# Fitting a nanobody to shikimate kinase

A phenylalanine on a helix of bacterial shikimate kinase meets the CDR3 loop of the starting nanobody, while CDR2 and the framework lie against a second helical stretch, rich in lysine and leucine. All structures here, and all changes in binding, are a computer model's predictions rather than measurements.

Target sequence: MSIILIGFMGAGKSTVAKLLTENFTDLDQLIEEEIEMTIAEFFELFGEADFRKIENEVFELALQKNIIIATGGGIIENPKNLEALDREAGVVFLTADFETLWERISMDLQNVRPLAQDKKAAQLLFEKRKNDYAKVADLTIDVTDKSPEQIVEEIREKWGIN

Starting nanobody: QVQLQESGGGLVQAGGSLRLSCAASGTSISSYILGWYRQAPGKEREFVATIIDDGSTAYADSVKGRFTISRDNAKNTVYLQMNSLKPEDTAVYYCAVTSSPYSSDVLGLRYWGQGTQVTVSS

Computed backbone of the complex, before any changes:
């Protein structure tokens, strides 16, 4: 059984996946390995429709391997990926209210900081996506005020993973 | 390659109106987050308006009720209708296209136009 982490950015998907296993799959990284370029470069050369097709193909193959998968925030944008997630038994939705997620995004110490003007766009996108995440989830975890270790323990308890 | 070209700027008296257009080429804008930003001399670029693919919009408080963002996917174009213009609206206006389908975050791939000058005289 694969365990698939979904949710908006800032939810901690990669952090939780790393704690669950040393060898988790980051879906975006797997896609970049398959296409041999960055996703940004692919969009410039080939566009969204071709990207969503490759994303679904790579995702379906990853699902066959009984692995832990951290997905990008846009995984639910393609109806074929929604169908694939709905067939799975191990979909974990990491959720919080928008303000909590925005605080985590804003605290990112990398060279790129969210600008205050981008918050409104991010909020519109959060509202658009939240129902689709919830629709396909087999386990929903509110990450507000929880450590990554607590979140991992909830996942392990749900499916008896040690 | 994605290219954005703004038009419709110019000189206008306070209280007047302008309509900015941003024509996109090299990609379809239908699934993208679209936005307008502006930069006054000596100031940081600031958010003005955004529209996402389901038609939902958001605005900066300073322009709410006066500006309207819209899109025409058939013409691959985003618009900014600016009414009741004030001298403080004077700036170079930029359209932006952010890839929604991939990451759909504020840090996703963003393309900028060249800008169009809007000058509002008293």
């Amino acid at each position: 059984m694969s365990i698939i982490l979904i949710g908006f950015m800032g939810a901690g998907k990669s952090t939780v996946a790393k704690l669950l296993t040393e060898n988790f799959t980051d879906l975006d990284q797997l896609i970049e390995e398959e296409i041999e370029m960055t996703i940004a470069e692919f969009f410039e050369l080939f566009g969204e429709a071709d990207f969503r097709k490759i994303e679904n193909e790579v995702f379906e193959l990853a699902l066959q391997k009984n692995i832990i998968i951290a997905t990008g925030g846009g995984i639910i944008e393609n109806p074929k990926n929604l169908e694939a997630l709905d067939r799975e038994a191990g979909v974990v939705f990491l959720t919080a209210d928008f303000e909590t997620l925005w605080e985590r995004i804003s605290m990112d110490l990398q060279n790129v900081r969210p600008l205050a003007q981008d918050k409104k766009a991010a909020q519109l996108l959060f509202e658009k996506r939240k129902n689709d995440y919830a629709k396909v989830a087999d386990l929903t975890i509110d990450v507000t005020d929880k450590s990554p270790e607590q979140i991992v323990e909830e996942i392990r308890e749900k499916w008896g993973i040690n | 390659q994605v290219q954005l070209q703004e038009s419709g700027g110019g000189l206008v008296q306070a209280g007047g109106s302008l309509r900015l257009s941003c024509a996109a080429s090299g990609t379809s804008i239908s699934s993208y987050i679209l936005g307008w930003y502006r930069q006054a001399p000596g100031k940081e670029r600031e958010f003005v308006a955004t529209i996402i693919d389901d038609g939902s919009t958001a605005y900066a408080d300073s322009v709410k009720g006066r500006f309207t963002i819209s899109r025409d996917n058939a013409k691959n174009t985003v618009y900014l209708q600016m009414n009741s213009l004030k001298p403080e609206d004077t700036a170079v206006y930029y359209c932006a296209v952010t890839s929604s389908p991939y990451s759909s975050d504020v840090l996703g791939l963003r393309y900028w136009g060249q800008g169009t000058q809007v000058t509002v005289s008293s």

Numbering runs sequentially along each chain, not by an antibody scheme. Mutations are always in the nanobody, and each variant is built on and compared with the working design, the best so far.

## CDR2 and the middle of CDR3

The first variant combines Asp54→Asn, Thr57→Ala and Pro101→Thr. Asp54 grazes target Lys128, Thr57 grazes target Leu124, and the backbone of Pro101 hydrogen-bonds to target Arg52. It outperforms the start in silico, and all three mutations carry forward. Asn54 packs against target Lys128, Ala57 still just reaches Leu124, and Thr101 has no lasting contact. Removing proline may let the loop relax, but no mutation can be credited alone.

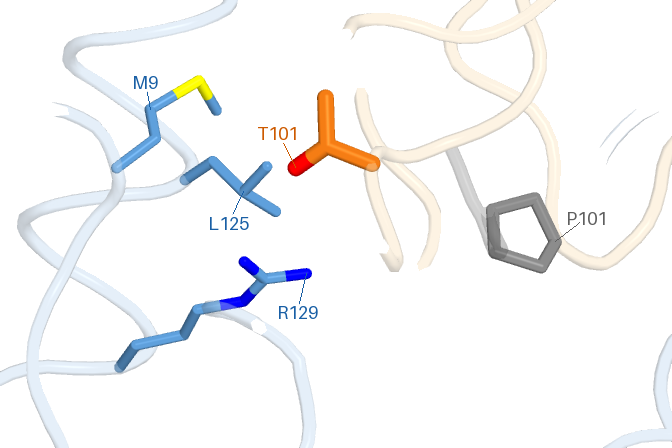
Pro101→Thr with target Met9, Leu125 and Arg129; in close-ups the old side chain is gray, the new one orange and target residues blue. Here and below, any dashes link polar atoms that lie close in one sampled model; some don't hold up in repeat predictions, and the text doesn't count them.

Next come Ile52→Leu, Thr101→Tyr and Leu107→Phe. Ile52 rests on target Leu124, Leu125 and Lys128, Thr101 has no steady partner, and Leu107 lies against target Pro114. The variant underperforms in silico. Leu52 keeps the same partners, Tyr101 hydrogen-bonds to target Asp28 and packs against Ile39, Phe51 and Gly72, and Phe107 meets target Met9 and Leu109. The nanobody shifts, however, and its Ala58 leaves target Lys120, so the larger rings may gain contacts at the expense of the overall fit.

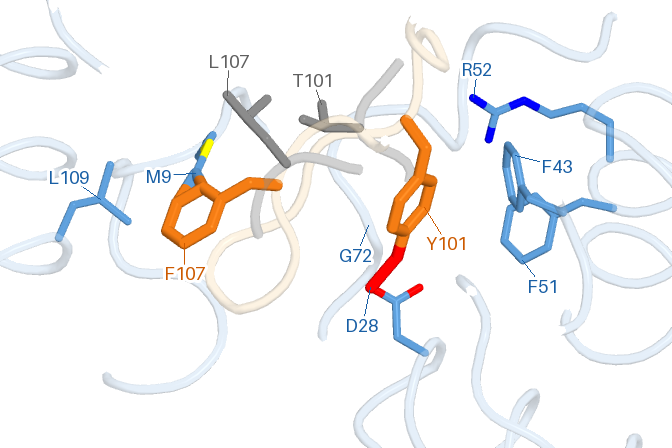
Thr101→Tyr and Leu107→Phe with target Met9, Asp28, Phe51, Gly72 and Leu109.

Asp53→Ala and Arg110→Met remove two charges. Asp53 forms a salt bridge with target Lys128, though it sits near the like-charged Glu77, and Arg110 pairs with target Asp118. This variant underperforms badly in silico, and the model cannot place it with confidence. Losing both salt bridges is a plausible cause, but their shares cannot be separated.

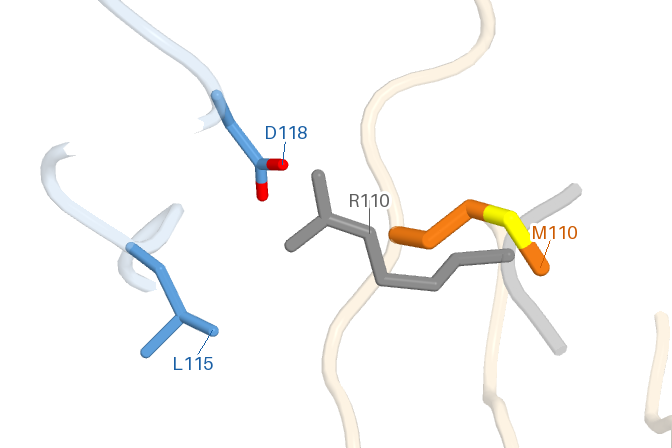
Arg110→Met with target Leu115 and Asp118.

Ile52→Leu and Thr101→Tyr return, now with Ser28→Thr in CDR1. Of the old residues, only Ile52 holds steady contacts, on target Leu124, Leu125 and Lys128. In silico, the working design again outperforms the variant. Thr28 finds no partner, Tyr101 only brushes target Arg52, and the nanobody once more shifts and loses the contact between Ala58 and target Lys120. The repeat casts suspicion on the shared pair of mutations.

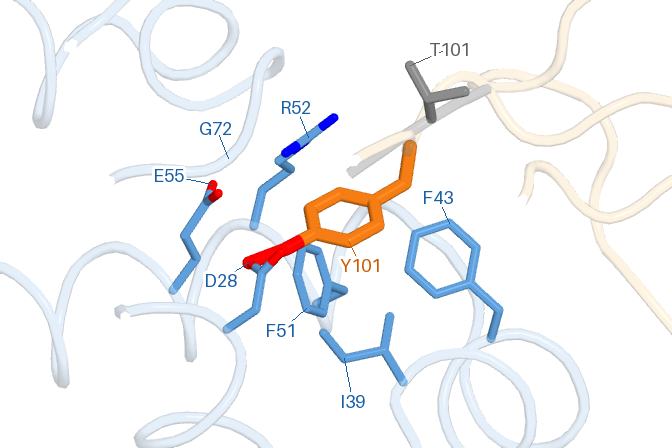
Thr101→Tyr with target Asp28, Ile39, Phe43, Phe51 and Arg52.

## Small side chains in CDR1 and CDR2, and the CDR3 tip

Ala57→Ser and Ala58→Val are tested with Tyr102→Val. Ala57 skims target Leu124, Ala58 packs against target Lys120 and Leu124, and Tyr102 touches target Ile39. The variant underperforms by a wide margin in silico, with no reliable binding geometry. Valine may be too bulky at 58, too short to replace the ring at 102, or both.

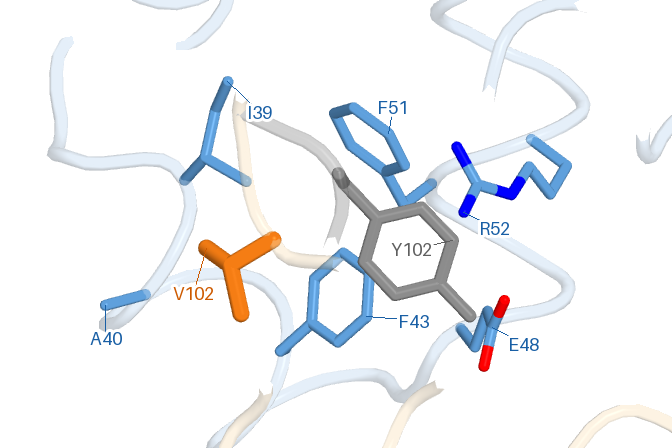
Tyr102→Val with target Ile39, Phe43, Glu48, Phe51 and Arg52.

Ser31→His, Ala57→Ile and Ala58→Ile enlarge three small residues. Ser31 lies against target Glu48, and the alanines face target Leu124, with Ala58 also on Lys120. The result heavily underperforms in silico, and its placement is uncertain. Both branched replacements for Ala58 have now fared poorly, which suggests little room against the helix, though neither is tested alone.

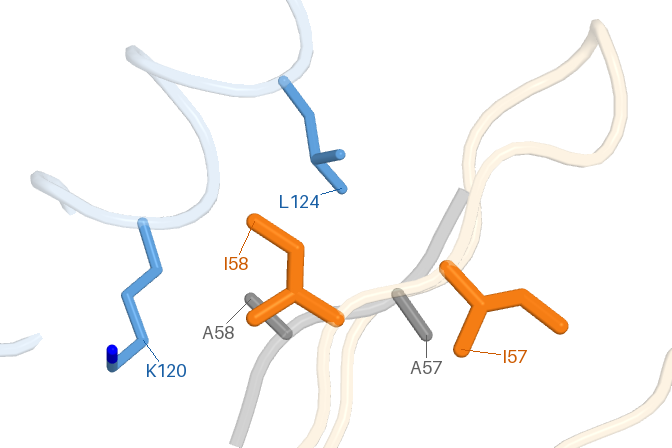
Ala57→Ile and Ala58→Ile with target Lys120 and Leu124.

Another variant carries Ser31→Arg, Ile52→Val and Ser103→Arg. Ser31 touches target Glu48, Ile52 covers target Leu124, Leu125 and Lys128, and Ser103 hydrogen-bonds to target Asp28. It underperforms sharply in silico, and no trustworthy complex emerges. Arginine looks complementary to those acidic partners, but may be too long for spaces that serine fills, while valine trims the hydrophobic surface at 52.

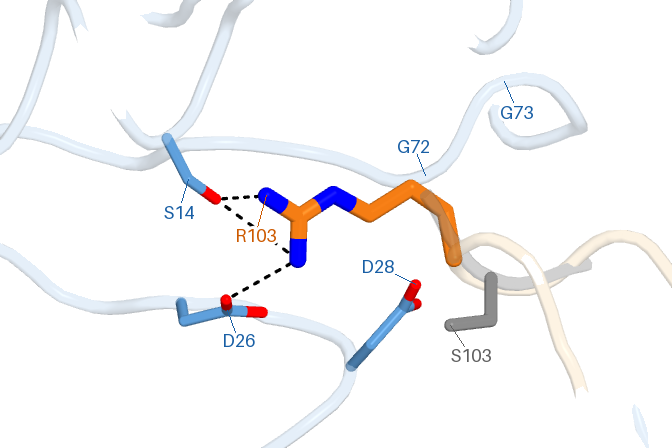
Ser103→Arg with target Ser14, Asp26, Asp28, Gly72 and Gly73.

## Along the CDR3 loop

Thr98→Ser and Val106→Phe alter residues with no regular target contact. The variant performs about level with the working design in silico and is not kept. Neither new side chain engages the target. The nanobody shifts, gaining contacts at target Phe43 and Leu109 while losing others at Glu48 and Asp118, changes that may roughly cancel.

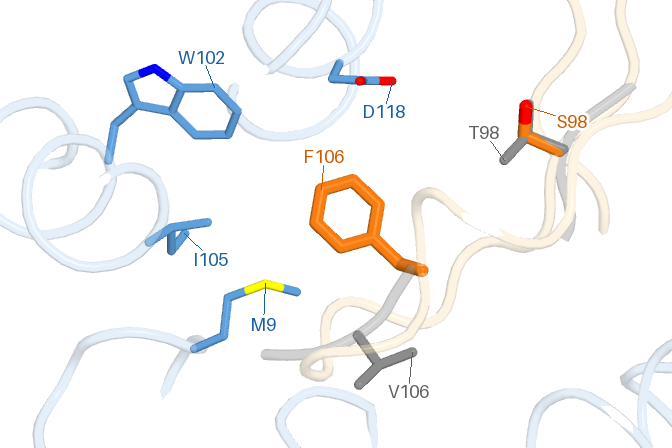
Val106→Phe and Thr98→Ser with target Met9, Trp102, Ile105 and Asp118.

Asp53→Ile comes with Ser103→Leu and Ser104→Thr. Asp53 pairs with target Lys128, and both serines hydrogen-bond to target Asp28, Ser104 through its backbone. In silico the variant underperforms severely, leaving the model unsure where it sits. This is another poor result without the Asp53 salt bridge, although leucine beside a target carboxylate could also contribute.

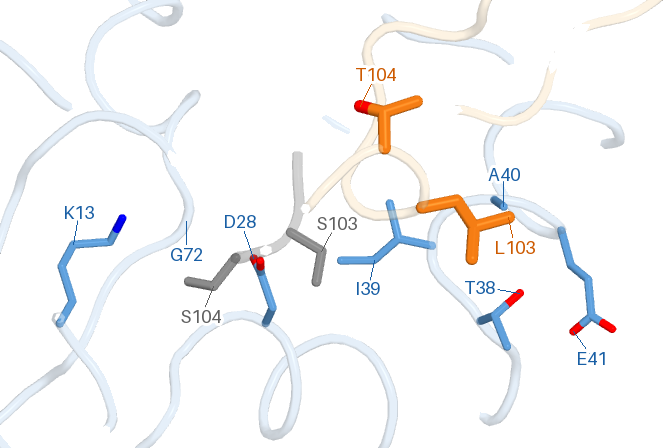
Ser103→Leu and Ser104→Thr with target Lys13, Asp28, Ile39 and Gly72.

The next mutations are Ser103→Asp, Asp105→Tyr and Leu109→Val. Ser103 hydrogen-bonds to target Asp28, Asp105 lightly touches target Met9 and Gly10, and Leu109 grazes target Ala40 and Glu44. The variant outperforms in silico and becomes the working design. Asp103 and Val109 make no steady contact, and Tyr105 only brushes target Met9. The gains lie elsewhere: the nanobody's Ser100, Thr101 and Leu107 now pack against target Phe43, Leu125 and Leu109, respectively, suggesting that the loop settles differently. Arg110 loses its salt bridge to target Asp118, so that pairing appears dispensable.

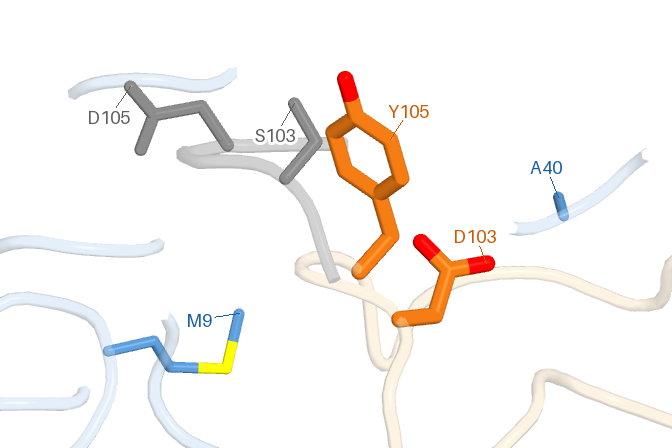
Ser103→Asp and Asp105→Tyr with target Met9 and Ala40.

Thr98→Ser is then paired with the reversion Tyr105→Asp. Thr98 has no steady partner, and Tyr105 is at the fringe of target Met9. This pair outperforms the working design in silico, and both mutations are kept. Ser98 still makes no lasting contact, but Asp105 now hydrogen-bonds to the backbone of target Gly73. The nanobody's Ser31 and Tyr59 gain hydrogen bonds to target Glu48 and Lys120, and Leu107 moves onto target Met9. A carboxylate suits an exposed backbone amide, so Asp105 may anchor the loop, though a contribution from Ser98 cannot be excluded.

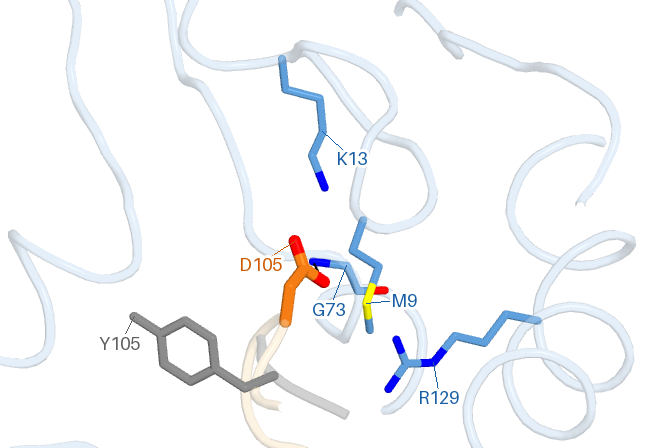
Tyr105→Asp with target Met9, Lys13, Gly73 and Arg129.

## Hydrophobic and aromatic contacts

Gly26→Ala and Leu107→Gln accompany another Ile52→Leu. Gly26 skims target Glu44, Ile52 sits on target Leu124, Leu125 and Lys128, and Leu107 packs against target Met9 and Trp102. The variant greatly underperforms in silico. The nanobody shifts, Ala26 has no steady contact, Leu52 loses target Leu125, and Gln107 only grazes target Leu109. A polar amide probably suits the methionine and tryptophan patch poorly, and leucine may not reproduce isoleucine's fit.

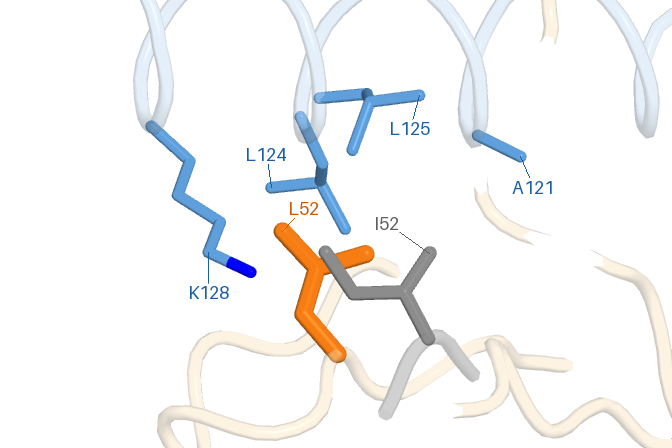
Ile52→Leu with target Ala121, Leu124, Leu125 and Lys128.

The reversion Asn54→Asp joins Thr101→Leu and Tyr102→Trp. Asn54 now just reaches target Lys128, and Thr101 packs against target Leu125 while its backbone hydrogen-bonds to Arg129. Tyr102 lies among target Phe43, Glu48, Arg52 and Glu77, hydrogen-bonding to Glu48 and Arg52. In silico, the working design outperforms this variant by far. Asp54 contacts change little, but Leu101 moves to target Ile39, Phe43 and Phe51, and the new tryptophan to target Trp102, Asp118, Ala122 and Leu125. The two residues roughly trade sides, and the added packing apparently cannot replace the lost hydrogen bonds.

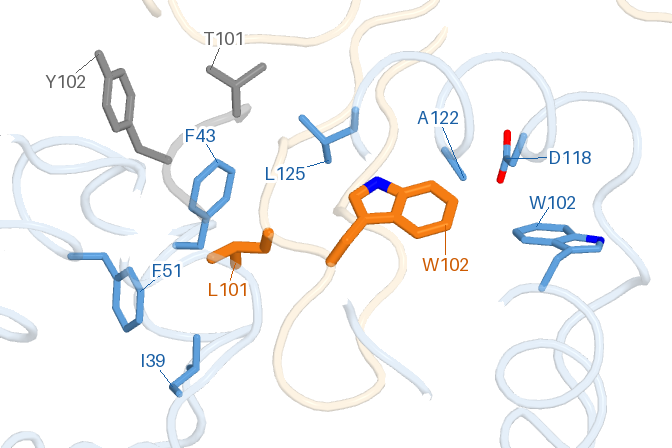
Tyr102→Trp and Thr101→Leu with target Ile39, Phe43, Phe51, Trp102 and Leu125.

## The Ala121 and Gly73 surfaces of the target

Gly26→Ser, Thr50→Trp and Asp105→Pro are made together. Gly26 grazes target Glu44, Thr50 rests on target Ala121, and Asp105 bonds to the backbone of target Gly73. The variant underperforms markedly in silico. Ser26 has no steady partner, Trp50 spans target Gln117 and Ala121, and Pro105 packs against target Met9 and Ile105. The nanobody shifts and Asp103 takes over the bond to target Gly73, but Thr101 loses target Leu125 and Arg129. Bulk at 50 or stiffness at 105 could be displacing the loop.

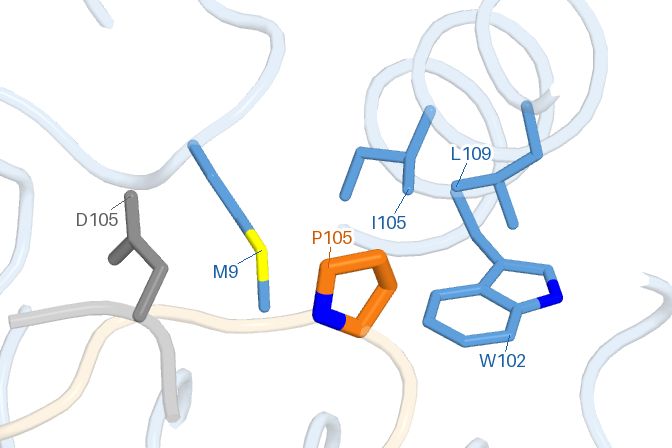
Asp105→Pro with target Met9, Trp102, Ile105 and Leu109.

Thr50→Tyr and Asp105→Met change the residues that meet target Ala121 and Gly73, respectively. They underperform drastically in silico, and the model finds no convincing arrangement. As before, an aromatic ring at 50 coincides with losing the carboxylate at 105, so either could be responsible.

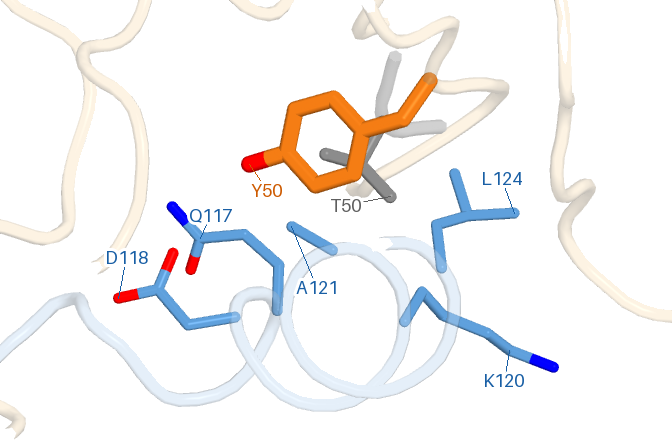
Thr50→Tyr with target Gln117, Asp118, Lys120, Ala121 and Leu124.

## Around the target's Glu48

Tyr102→Ile is combined with Arg110→His. Tyr102 occupies the site formed by target Phe43, Glu48, Arg52 and Glu77, while Arg110 now lies against target Ala40. The variant underperforms substantially in silico. Neither replacement holds a steady contact, and the shifted nanobody loses hydrogen bonds from Ser31 and Tyr59. Isoleucine lacks both tyrosine's reach and its hydroxyl, a likely part of the loss.

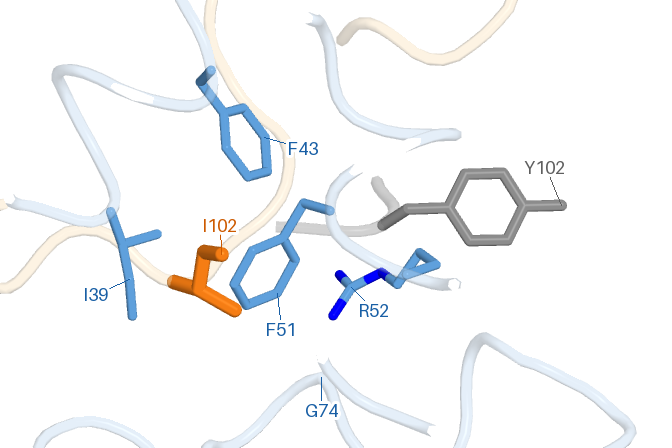
Tyr102→Ile with target Ile39, Phe43, Phe51, Arg52 and Gly74.

Ser31→Phe, Ser104→Ala and Asp105→Leu replace polar groups with nonpolar ones. Ser31 hydrogen-bonds to target Glu48, Ser104 skims target Gly73, and Asp105 bonds to that glycine's backbone. This combination underperforms in silico. Phe31 only grazes target Glu48, Ala104 has no steady contact, and Leu105 packs against target Met9, Ile105 and Ala122. The new hydrophobic contacts seem not to repay the hydrogen bonds given up.

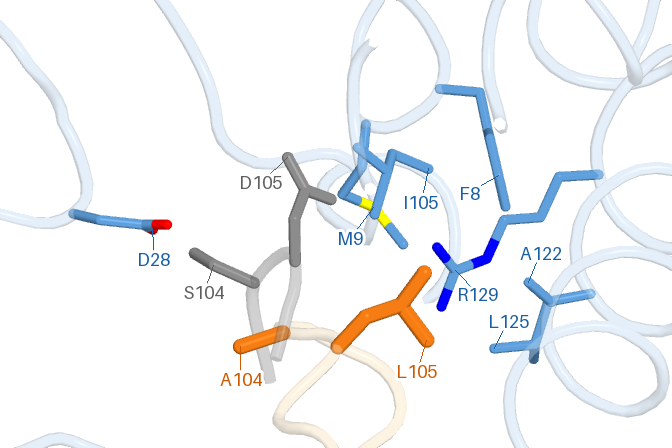
Asp105→Leu and Ser104→Ala with target Met9, Asp28, Ile105 and Ala122.

Ile52→Gly and Tyr102→Arg alter the contacts with target Leu124, Leu125 and Lys128 on one side, and target Phe43, Glu48, Arg52 and Glu77 on the other. The variant underperforms by a large margin in silico and cannot be positioned reliably. Glycine strips away the packing at 52. Arginine might pair with the target's glutamates, but it would also bring a like charge close to target Arg52.

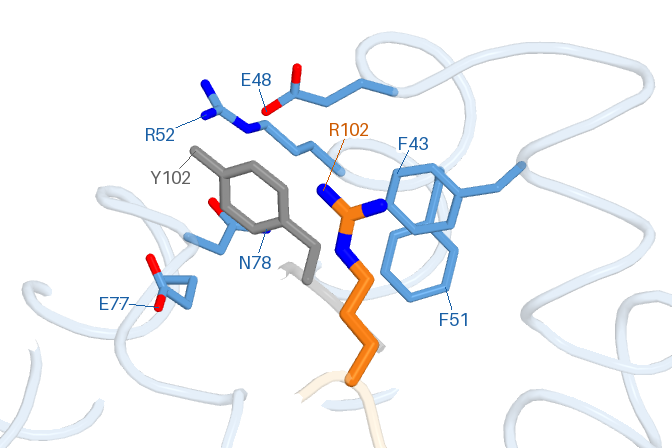
Tyr102→Arg with target Phe43, Glu48, Phe51, Arg52, Glu77 and Asn78.

## What this target wants

The best design carries Asp54→Asn, Thr57→Ala, Thr98→Ser, Pro101→Thr, Ser103→Asp and Leu109→Val, with Asp105 restored. It far outperforms the start in silico, and its predicted interface is moderately confident.

Final nanobody: QVQLQESGGGLVQAGGSLRLSCAASGTSISSYILGWYRQAPGKEREFVATIIDNGSAAYADSVKGRFTISRDNAKNTVYLQMNSLKPEDTAVYYCAVSSSTYDSDVLGVRYWGQGTQVTVSS

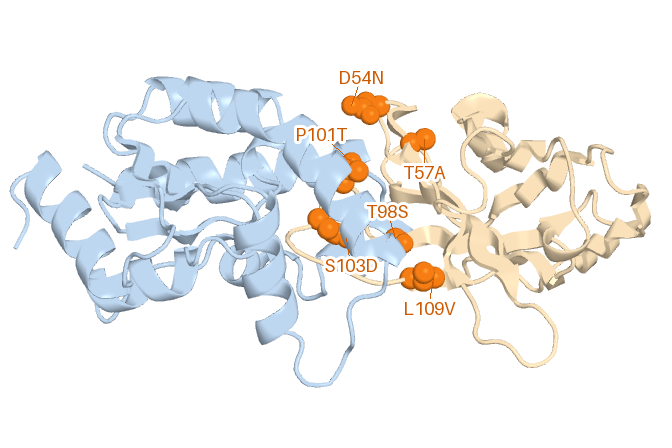
The whole final complex, with the target pale blue, the nanobody pale orange and side chains that differ from the start as orange spheres.

Because the mutations come in groups, preferences at single positions are inferences. Along the target helix from Gln117 to Arg129, the predictions favor close packing by the nanobody's Ile33, Ile52 and Thr101, with compact residues at 50 and 58. Asp53 supplies a counter-charge for target Lys128, and framework Tyr37 and Phe47 cover target Gln117.

Around target Phe43, Glu48 and Arg52, they favor tyrosine at nanobody position 102, which offers both an aromatic face and hydrogen bonding, supported by a small hydrogen-bonding serine at 31. Further along CDR3, they favor Asp105 for the backbone of target Gly73 and a hydrophobic Leu107 for target Met9 and Trp102.

The predictions argue against enlarging nanobody positions 31, 50, 58 or 101, removing the charge at 53, or replacing Ile52 or Tyr102, even with similar residues. Above all, they disfavor bulky side chains that gain local packing while moving the nanobody off the contacts it already has.